Client: The target is ribosome maturation factor RimM from Porphyromonas: MPNPFPTIDPKHLIAYGKVRRTHGNQGEVILALVSPAFEVLEPQFLFLLIDEIPVPYRLASIRGGGEQFIIGFEGIDTLTDAETLVGLEAQIHQDELPEEHSNISLTFRNYQLQHVGGELIGRIVDIDSSTTNILILIERPNHSEVTIPLVEQWIASIDDHHRIITMDFPLELLDL

The starting minibinder is: SIEEMVEELEELWEELLRLKEEKGFGSEEHNRTEREFLKKMKELYDNIDDPKEFHERMYNIFFQ

Modelled complex:
Amino acid sequence: MPNPFPTIDPKHLIAYGKVRRTHGNQGEVILALVSPAFEVLEPQFLFLLIDEIPVPYRLASIRGGGEQFIIGFEGIDTLTDAETLVGLEAQIHQDELPEEHSNISLTFRNYQLQHVGGELIGRIVDIDSSTTNILILIERPNHSEVTIPLVEQWIASIDDHHRIITMDFPLELLDL
Amino acid sequence: SIEEMVEELEELWEELLRLKEEKGFGSEEHNRTEREFLKKMKELYDNIDDPKEFHERMYNIFFQ
Repeated sequence: MPNPFPTIDPKHLIAYGKVRRTHGNQGEVILALVSPAFEVLEPQFLFLLIDEIPVPYRLASIRGGGEQFIIGFEGIDTLTDAETLVGLEAQIHQDELPEEHSNISLTFRNYQLQHVGGELIGRIVDIDSSTTNILILIERPNHSEVTIPLVEQWIASIDDHHRIITMDFPLELLDL
Repeated sequence: SIEEMVEELEELWEELLRLKEEKGFGSEEHNRTEREFLKKMKELYDNIDDPKEFHERMYNIFFQ
């Protein structure tokens, strides 16, 4: 009987993708990433949700690009094995992510940035945390790009479900 | 040994369940025990020759 009460804190699990279908007959699957920002990650384990329990599977290989990747898992060697994984959600435990700098750059990638006054600013396409001045690169609705500092005191709210971050920052920064 | 690692994982899993029931998620004790569980899980994986055995043993821990 599956345990109905997960014991790994769900706030520590980051949605990574979903297994769409098998690939070939050697156990590989096609996984659709939830964000193209995750394309550069090579986590040691993905946690596949089976009856709401995150079960660890170690990656053996990852290839492809864009929002879909061909994934091989250790111990998953046949088409029959791979078929058991189709439809499962894949997650990464936050401790599987690279160093904090990389985590920061991936945390809000592809989030919509909204101003506290209600204005939609754009989509966050990158976060540069290589210096003490963390910068957010934003694609405006007109496809121009603007950079603003990420100042923690400016963060008003974060809606991870809808991928919206609301910030109280000087709108004049958008005109530079 | 493998059996010792599995026993440690079972104990940590039971402790995680107890801490969640008593304190909910987010406590320092639950966070620390979760990290220890994940560390031991990775050690078990590195010491089991057959990944299918690893998955079977983890499944038994999770779904008991």

Consultant: All structures and binding effects here are computed predictions, not laboratory measurements.

Client: What does mutating binder Lys20 to Ile do?

Consultant: The variant ranks about the same as the start, which remains the baseline. In helix 1, lysine hydrogen-bonds to the backbone of target Phe5 and Pro6, whereas isoleucine rests against target Thr7. Some polar contacts shift elsewhere too, with no apparent net effect.

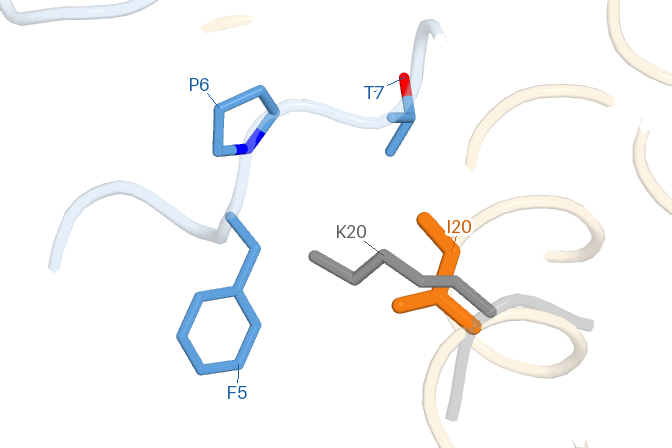
Binder Lys20 to Ile, with the old side chain in gray, the new one in orange, and target Phe5, Pro6 and Thr7 in blue. Only one of the repeated predictions is pictured each time, with dashes for its possible hydrogen bonds; some don't hold up in repeat predictions, and the text doesn't count them.

Client: And binder Tyr45 to Asp, in helix 2?

Consultant: It ranks higher and becomes the baseline. Tyrosine lies against target Phe45, Arg58 and Glu74, hydrogen-bonding to the glutamate. Aspartate still touches Phe45 and forms a salt bridge with Arg58, though it sits near the like charge of Glu74. Either the new charge pair or the removal of a bulky ring could explain the gain.

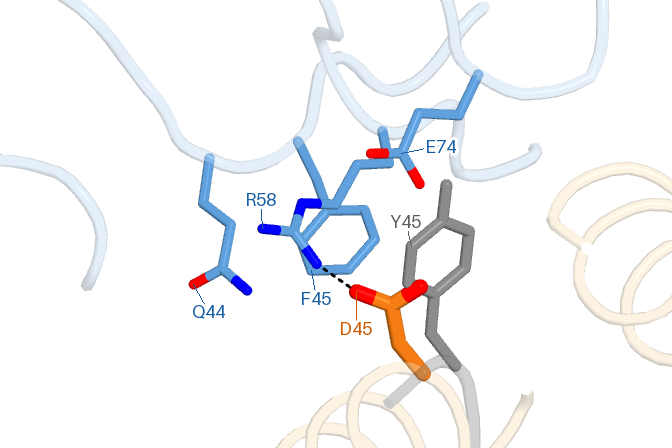
Binder Tyr45 to Asp, with target Gln44, Phe45, Arg58 and Glu74.

Client: What about binder Phe63 to Arg, in helix 3?

Consultant: This ranks far higher and is carried forward. Phenylalanine contacts target Ile50, Ile53 and Val55, while arginine keeps only Ile53. Contacts rearrange elsewhere: binder Phe54 gains target Pro56, and binder Met41 replaces Leu38 against target Phe47. The binder may settle better overall, but the local contacts alone don't explain the gain.

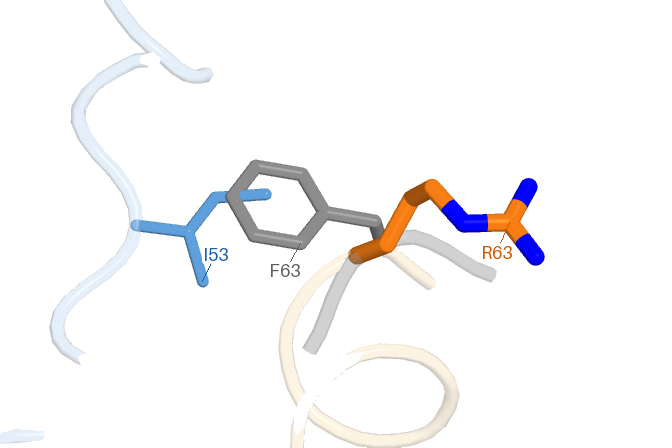
Binder Phe63 to Arg beside target Ile53, with the old binder laid onto the new pose.

Client: How does binder Glu34 to Gln fare?

Consultant: It ranks far lower, and the binder can no longer be placed reliably. From helix 2, glutamate touches target Ile8 and hydrogen-bonds to His12, His93 and the backbone of Asp9. Glutamine is similar in size but neutral, with a donor replacing an acceptor, so this network probably needs the carboxylate.

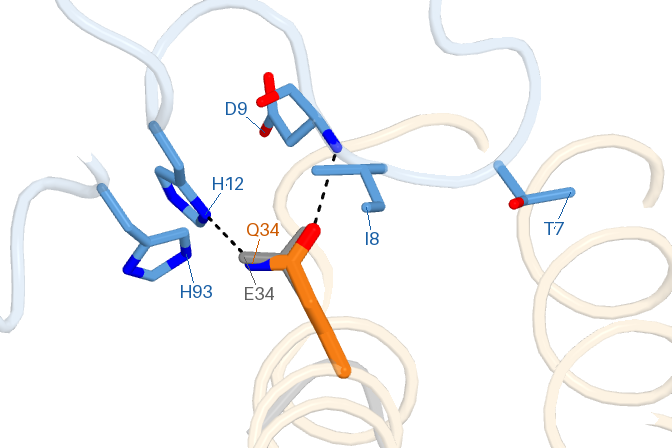
Binder Glu34 to Gln, among target Ile8, Asp9, His12 and His93.

Client: What happens with binder Tyr59 to Trp?

Consultant: The variant ranks far below the baseline. This helix 3 tyrosine sits against target Ile53 and Val55 and hydrogen-bonds to Asp51. Tryptophan adds target Ile50 but loses that bond, suggesting that extra nonpolar contact cannot replace the hydroxyl, or that the larger ring fits poorly.

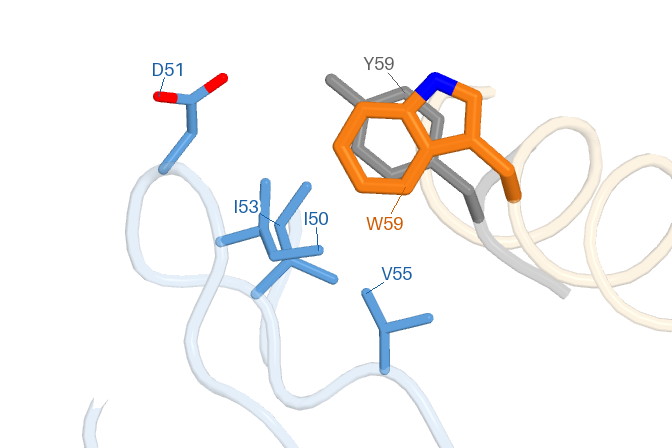
Binder Tyr59 to Trp, with target Ile50, Asp51, Ile53 and Val55.

Client: And Phe25 to Arg, in the loop after the binder's first helix?

Consultant: That ranks much lower. Phenylalanine lies along the target from Thr7 to Pro10. Arginine follows much the same stretch and hydrogen-bonds to the backbone of target Phe5, Pro6 and Ile8. Those bonds may not repay the cost of drawing a charged group out of water.

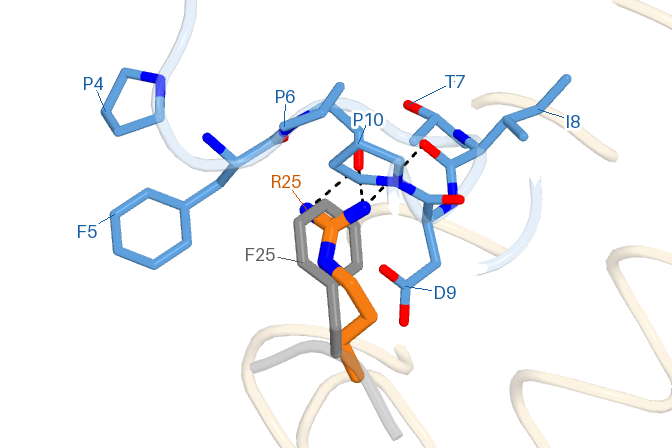
Binder Phe25 to Arg, alongside target residues Pro4 through Pro10.

Client: Where does binder His55 to Met land?

Consultant: Far lower in the ranking. Both side chains reach from helix 3 to target Tyr57, but binder Lys52 loses its hydrogen bond to the backbone of target Gly75. That may contribute, though the contacts don't clearly account for so large a drop.

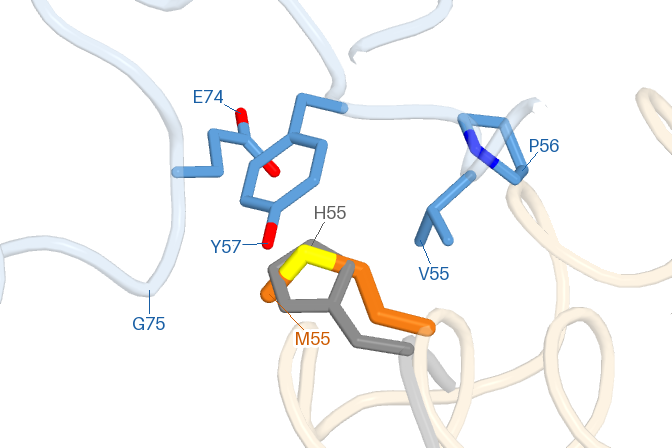
Binder His55 to Met, near target Pro56, Tyr57 and Gly75.

Client: What about binder Asn31 to Thr?

Consultant: The ranking is essentially unchanged, so Asn31 stays. Either residue only grazes target His12 from helix 2, which suggests this position contributes little to the interface.

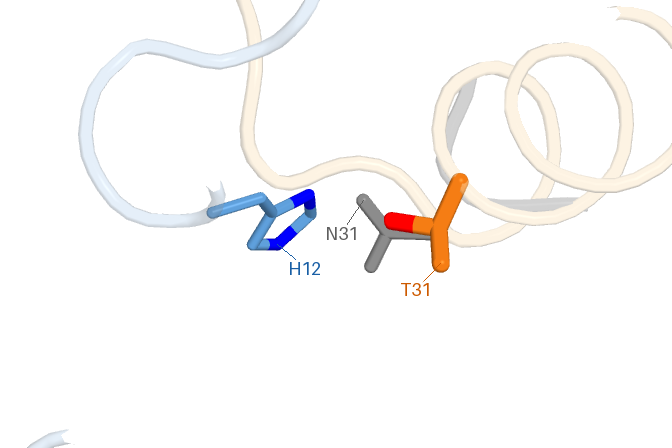
Binder Asn31 to Thr, beside target His12.

Client: How about binder Met41 to Trp?

Consultant: It ranks far lower, with no dependable model of the complex. Methionine extends from helix 2 into a hydrophobic patch formed by target Phe45, Phe47 and Pro56. A flexible chain can adapt to that surface, while a rigid double ring is probably too large.

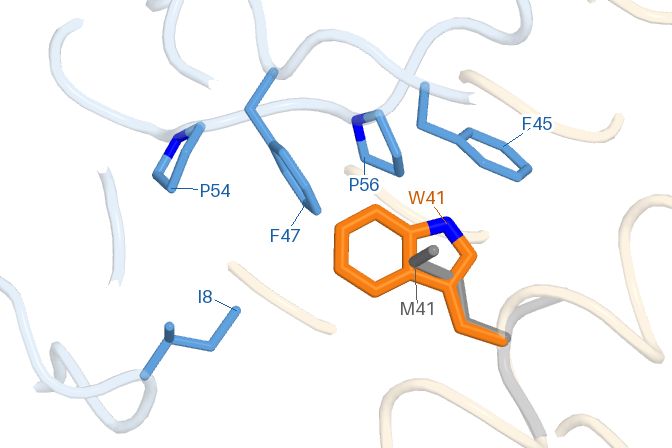
Binder Met41 to Trp, laid onto the earlier design's pose, with target Phe45, Phe47 and Pro56.

Client: What does changing binder Asp45 to Tyr do in this baseline?

Consultant: The reversal ranks far lower. Tyrosine regains its hydrogen bond to target Glu74 and lies against Phe45 and Arg58, but the salt bridge is gone. Aspartate therefore remains preferred with binder Arg63 present, although charge and size are still entangled in this comparison.

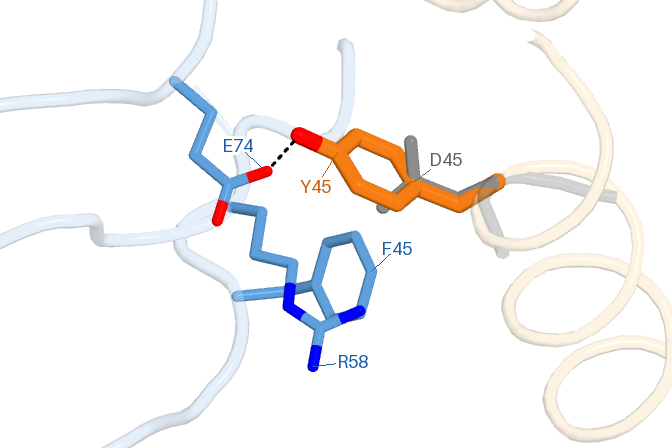
Binder Asp45 to Tyr, with target Phe45, Arg58 and Glu74.

Client: And binder Leu38 to Lys?

Consultant: This variant ranks much lower, and its position on the target is uncertain. In the baseline, this helix 2 leucine leans on target His93. Lysine likely brings a charge into a partly sheltered spot that suits a nonpolar side chain.

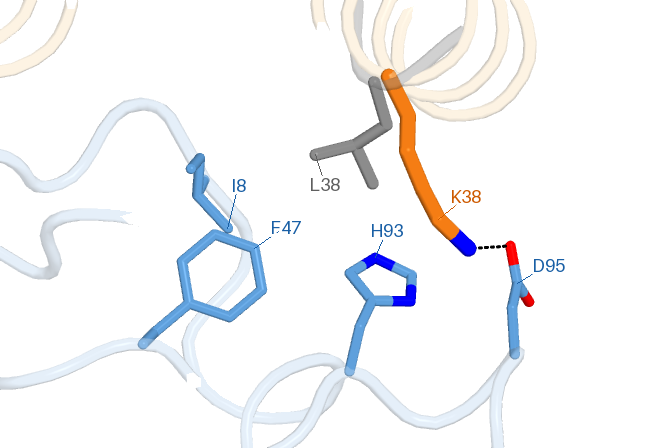
Binder Leu38 to Lys, among target Ile8, Phe47, His93 and Asp95.

Client: What comes of binder Lys52 to Asp?

Consultant: A far lower ranking. From helix 3, lysine forms a salt bridge with target Asp81 and a hydrogen bond to the backbone of Gly75. Aspartate makes neither and scarcely reaches Gly75, so both length and positive charge plausibly matter.

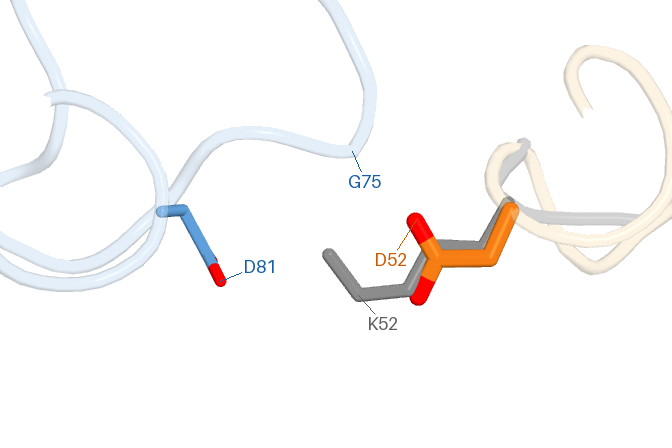
Binder Lys52 to Asp, with target Gly75 and Asp81.

Client: How does binder Phe62 to Met compare?

Consultant: It ranks far higher and joins the baseline. Near the end of helix 3, phenylalanine touches target Ile8, Ile53, Pro54 and Pro56, while methionine keeps just Pro54. Binder Leu38 also takes over from Met41 against target Phe47. A slimmer, more flexible side chain may let the helices seat better, even though it touches less itself.

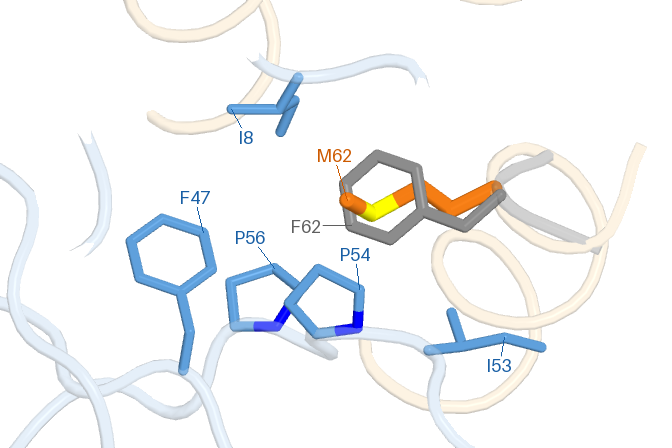
Binder Phe62 to Met, with target Ile8, Phe47, Ile53, Pro54 and Pro56.

Client: What about binder Phe25 to Ala?

Consultant: That ranks lower. The baseline's ring covers target Pro6, Thr7, Asp9 and Pro10, whereas alanine only brushes Pro6 and Asp9. Binder Trp13 also loses contact with target Ile8. A methyl group seems too small to cover this target loop.

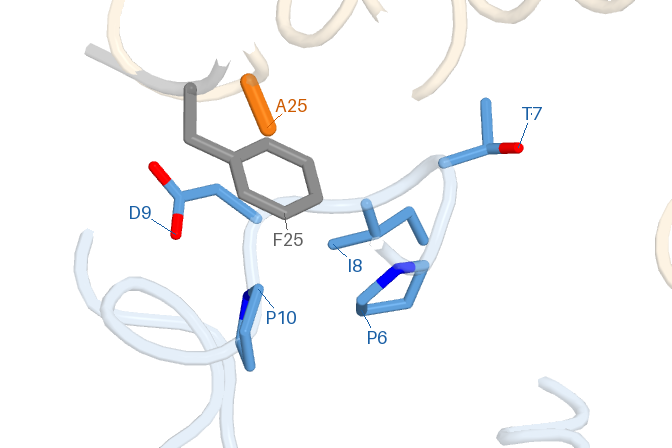
Binder Phe25 to Ala, alongside target residues Pro6 through Pro10.

Client: And binder His55 to Val?

Consultant: It ranks about level with the baseline, which keeps His55. Valine preserves the contact with target Tyr57, so the histidine ring appears dispensable. Methionine also touches Tyr57 yet fares poorly, perhaps because of its longer shape, though that comparison uses an earlier baseline.

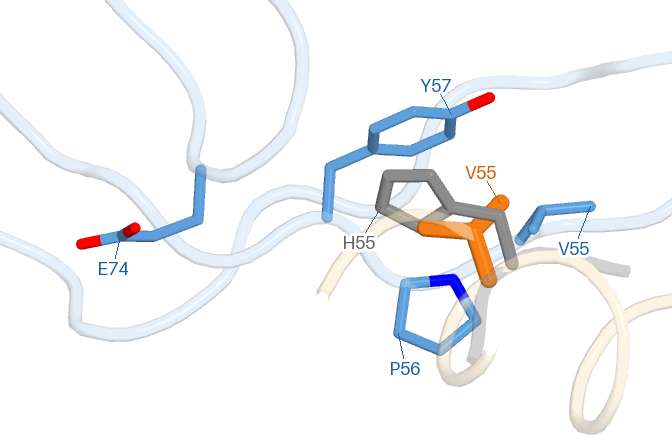
Binder His55 to Val, near target Val55, Pro56, Tyr57 and Glu74.

Client: What happens with binder Asp45 to Ala?

Consultant: The ranking hardly moves, and Asp45 stays. Alanine still touches target Phe45, but gives up both the salt bridge to Arg58 and the like-charge encounter with Glu74. Those effects may cancel, and aspartate's advantage over tyrosine probably comes mainly from its smaller size.

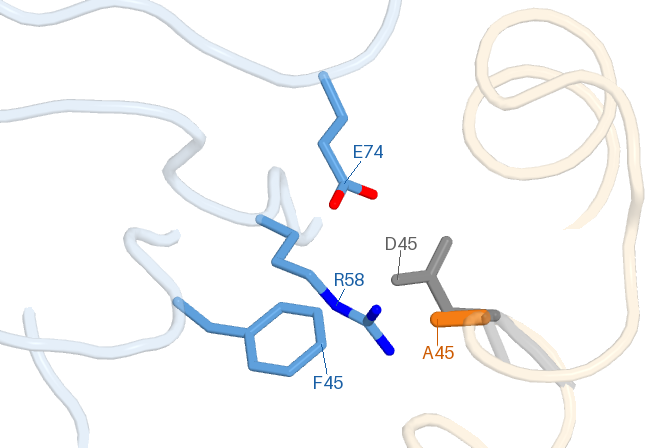
Binder Asp45 to Ala, with target Phe45, Arg58 and Glu74.

Client: How does binder Met62 to Tyr fare?

Consultant: It ranks far lower. Tyrosine keeps target Pro54 and adds Ile53 and Pro56, but binder Trp13 loses target Ile8, and binder Lys52 loses its bond to target Gly75. With phenylalanine also ranking below methionine, an aromatic ring here seems to disturb the fit elsewhere.

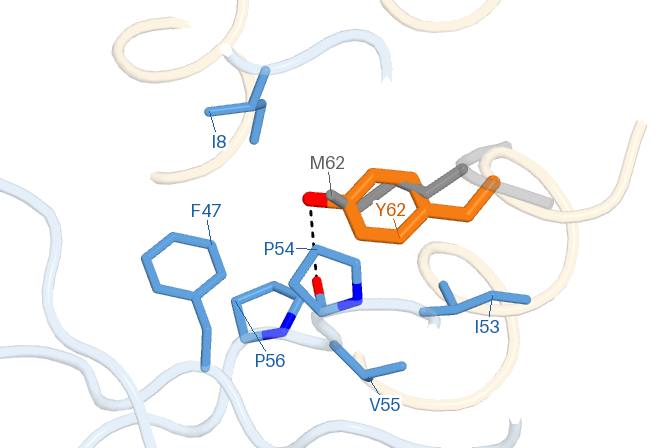
Binder Met62 to Tyr, near target Ile53, Pro54 and Pro56.

Client: What does binder Phe25 to Tyr do?

Consultant: The two rank about equally, so the baseline stands. Tyrosine retains contact with target Pro6, Asp9 and Pro10. It gains a hydrogen bond to the Pro6 backbone while binder Lys20 loses its own, which may amount to an even trade.

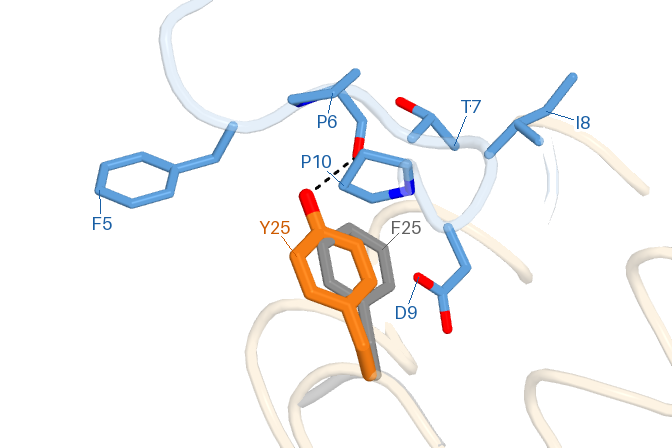
Binder Phe25 to Tyr, alongside target residues Phe5 through Pro10.

Client: And binder Phe25 to Ile?

Consultant: It ranks roughly the same and is not carried forward. Isoleucine keeps target Thr7 and Asp9 but not the prolines, and binder Lys20 gains a hydrogen bond to Thr7. Taken with arginine, alanine and tyrosine, this suggests the position needs uncharged bulk, which need not be aromatic.

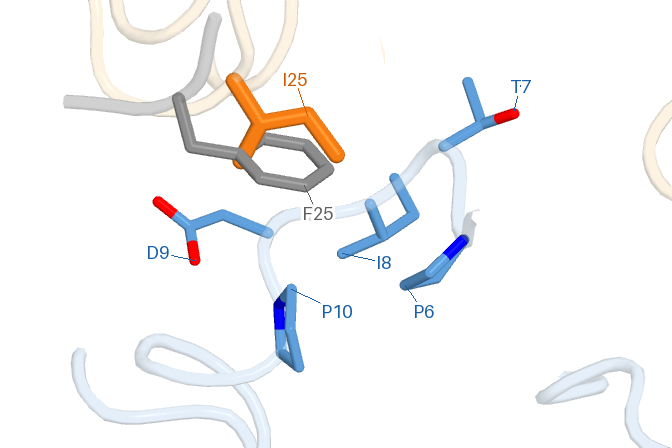
Binder Phe25 to Ile, alongside target residues Pro6 through Pro10.

Client: Which design is best overall?

Consultant: The one combining Tyr45 to Asp, Phe63 to Arg and Phe62 to Met. It ranks far higher than the start, and its interface is predicted with confidence. Its sequence is: SIEEMVEELEELWEELLRLKEEKGFGSEEHNRTEREFLKKMKELDDNIDDPKEFHERMYNIMRQ

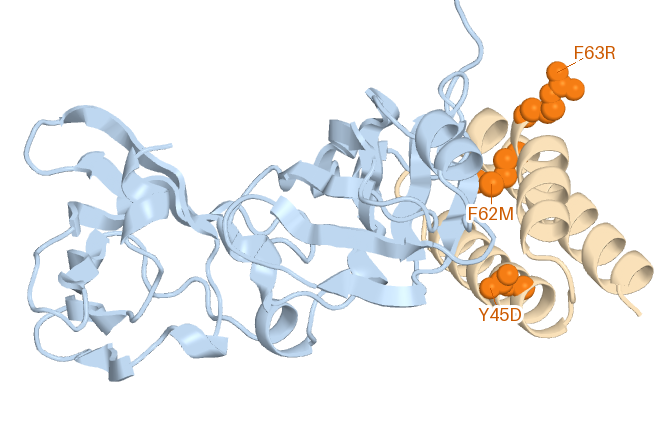
The whole final complex, with the target in pale blue, the binder in pale orange, and binder Asp45, Met62 and Arg63 as orange spheres.

Client: So what does this target want from a binder?

Consultant: The predictions favor a nonpolar center, with binder Leu38 and Met41 against target Phe45, Phe47 and Pro56, flanked by specific polar contacts. These are binder Glu34 with target His12, His93 and the Asp9 backbone, binder Lys52 with target Asp81 and Gly75, and binder Tyr59 with target Asp51.

Elsewhere on the binder, they favor a sizeable, largely nonpolar residue at 25, a small one such as aspartate or alanine at 45, histidine or valine at 55, flexible methionine at 62, and arginine over phenylalanine at 63.

They disfavor neutralizing Glu34, reversing the charge of Lys52, positive charge at 25 or 38, alanine at 25 and methionine at 55. They also disfavor excess bulk, meaning tryptophan at 41 or 59, tyrosine at 45, and phenylalanine or tyrosine at 62, even where the larger side chain touches more of the target.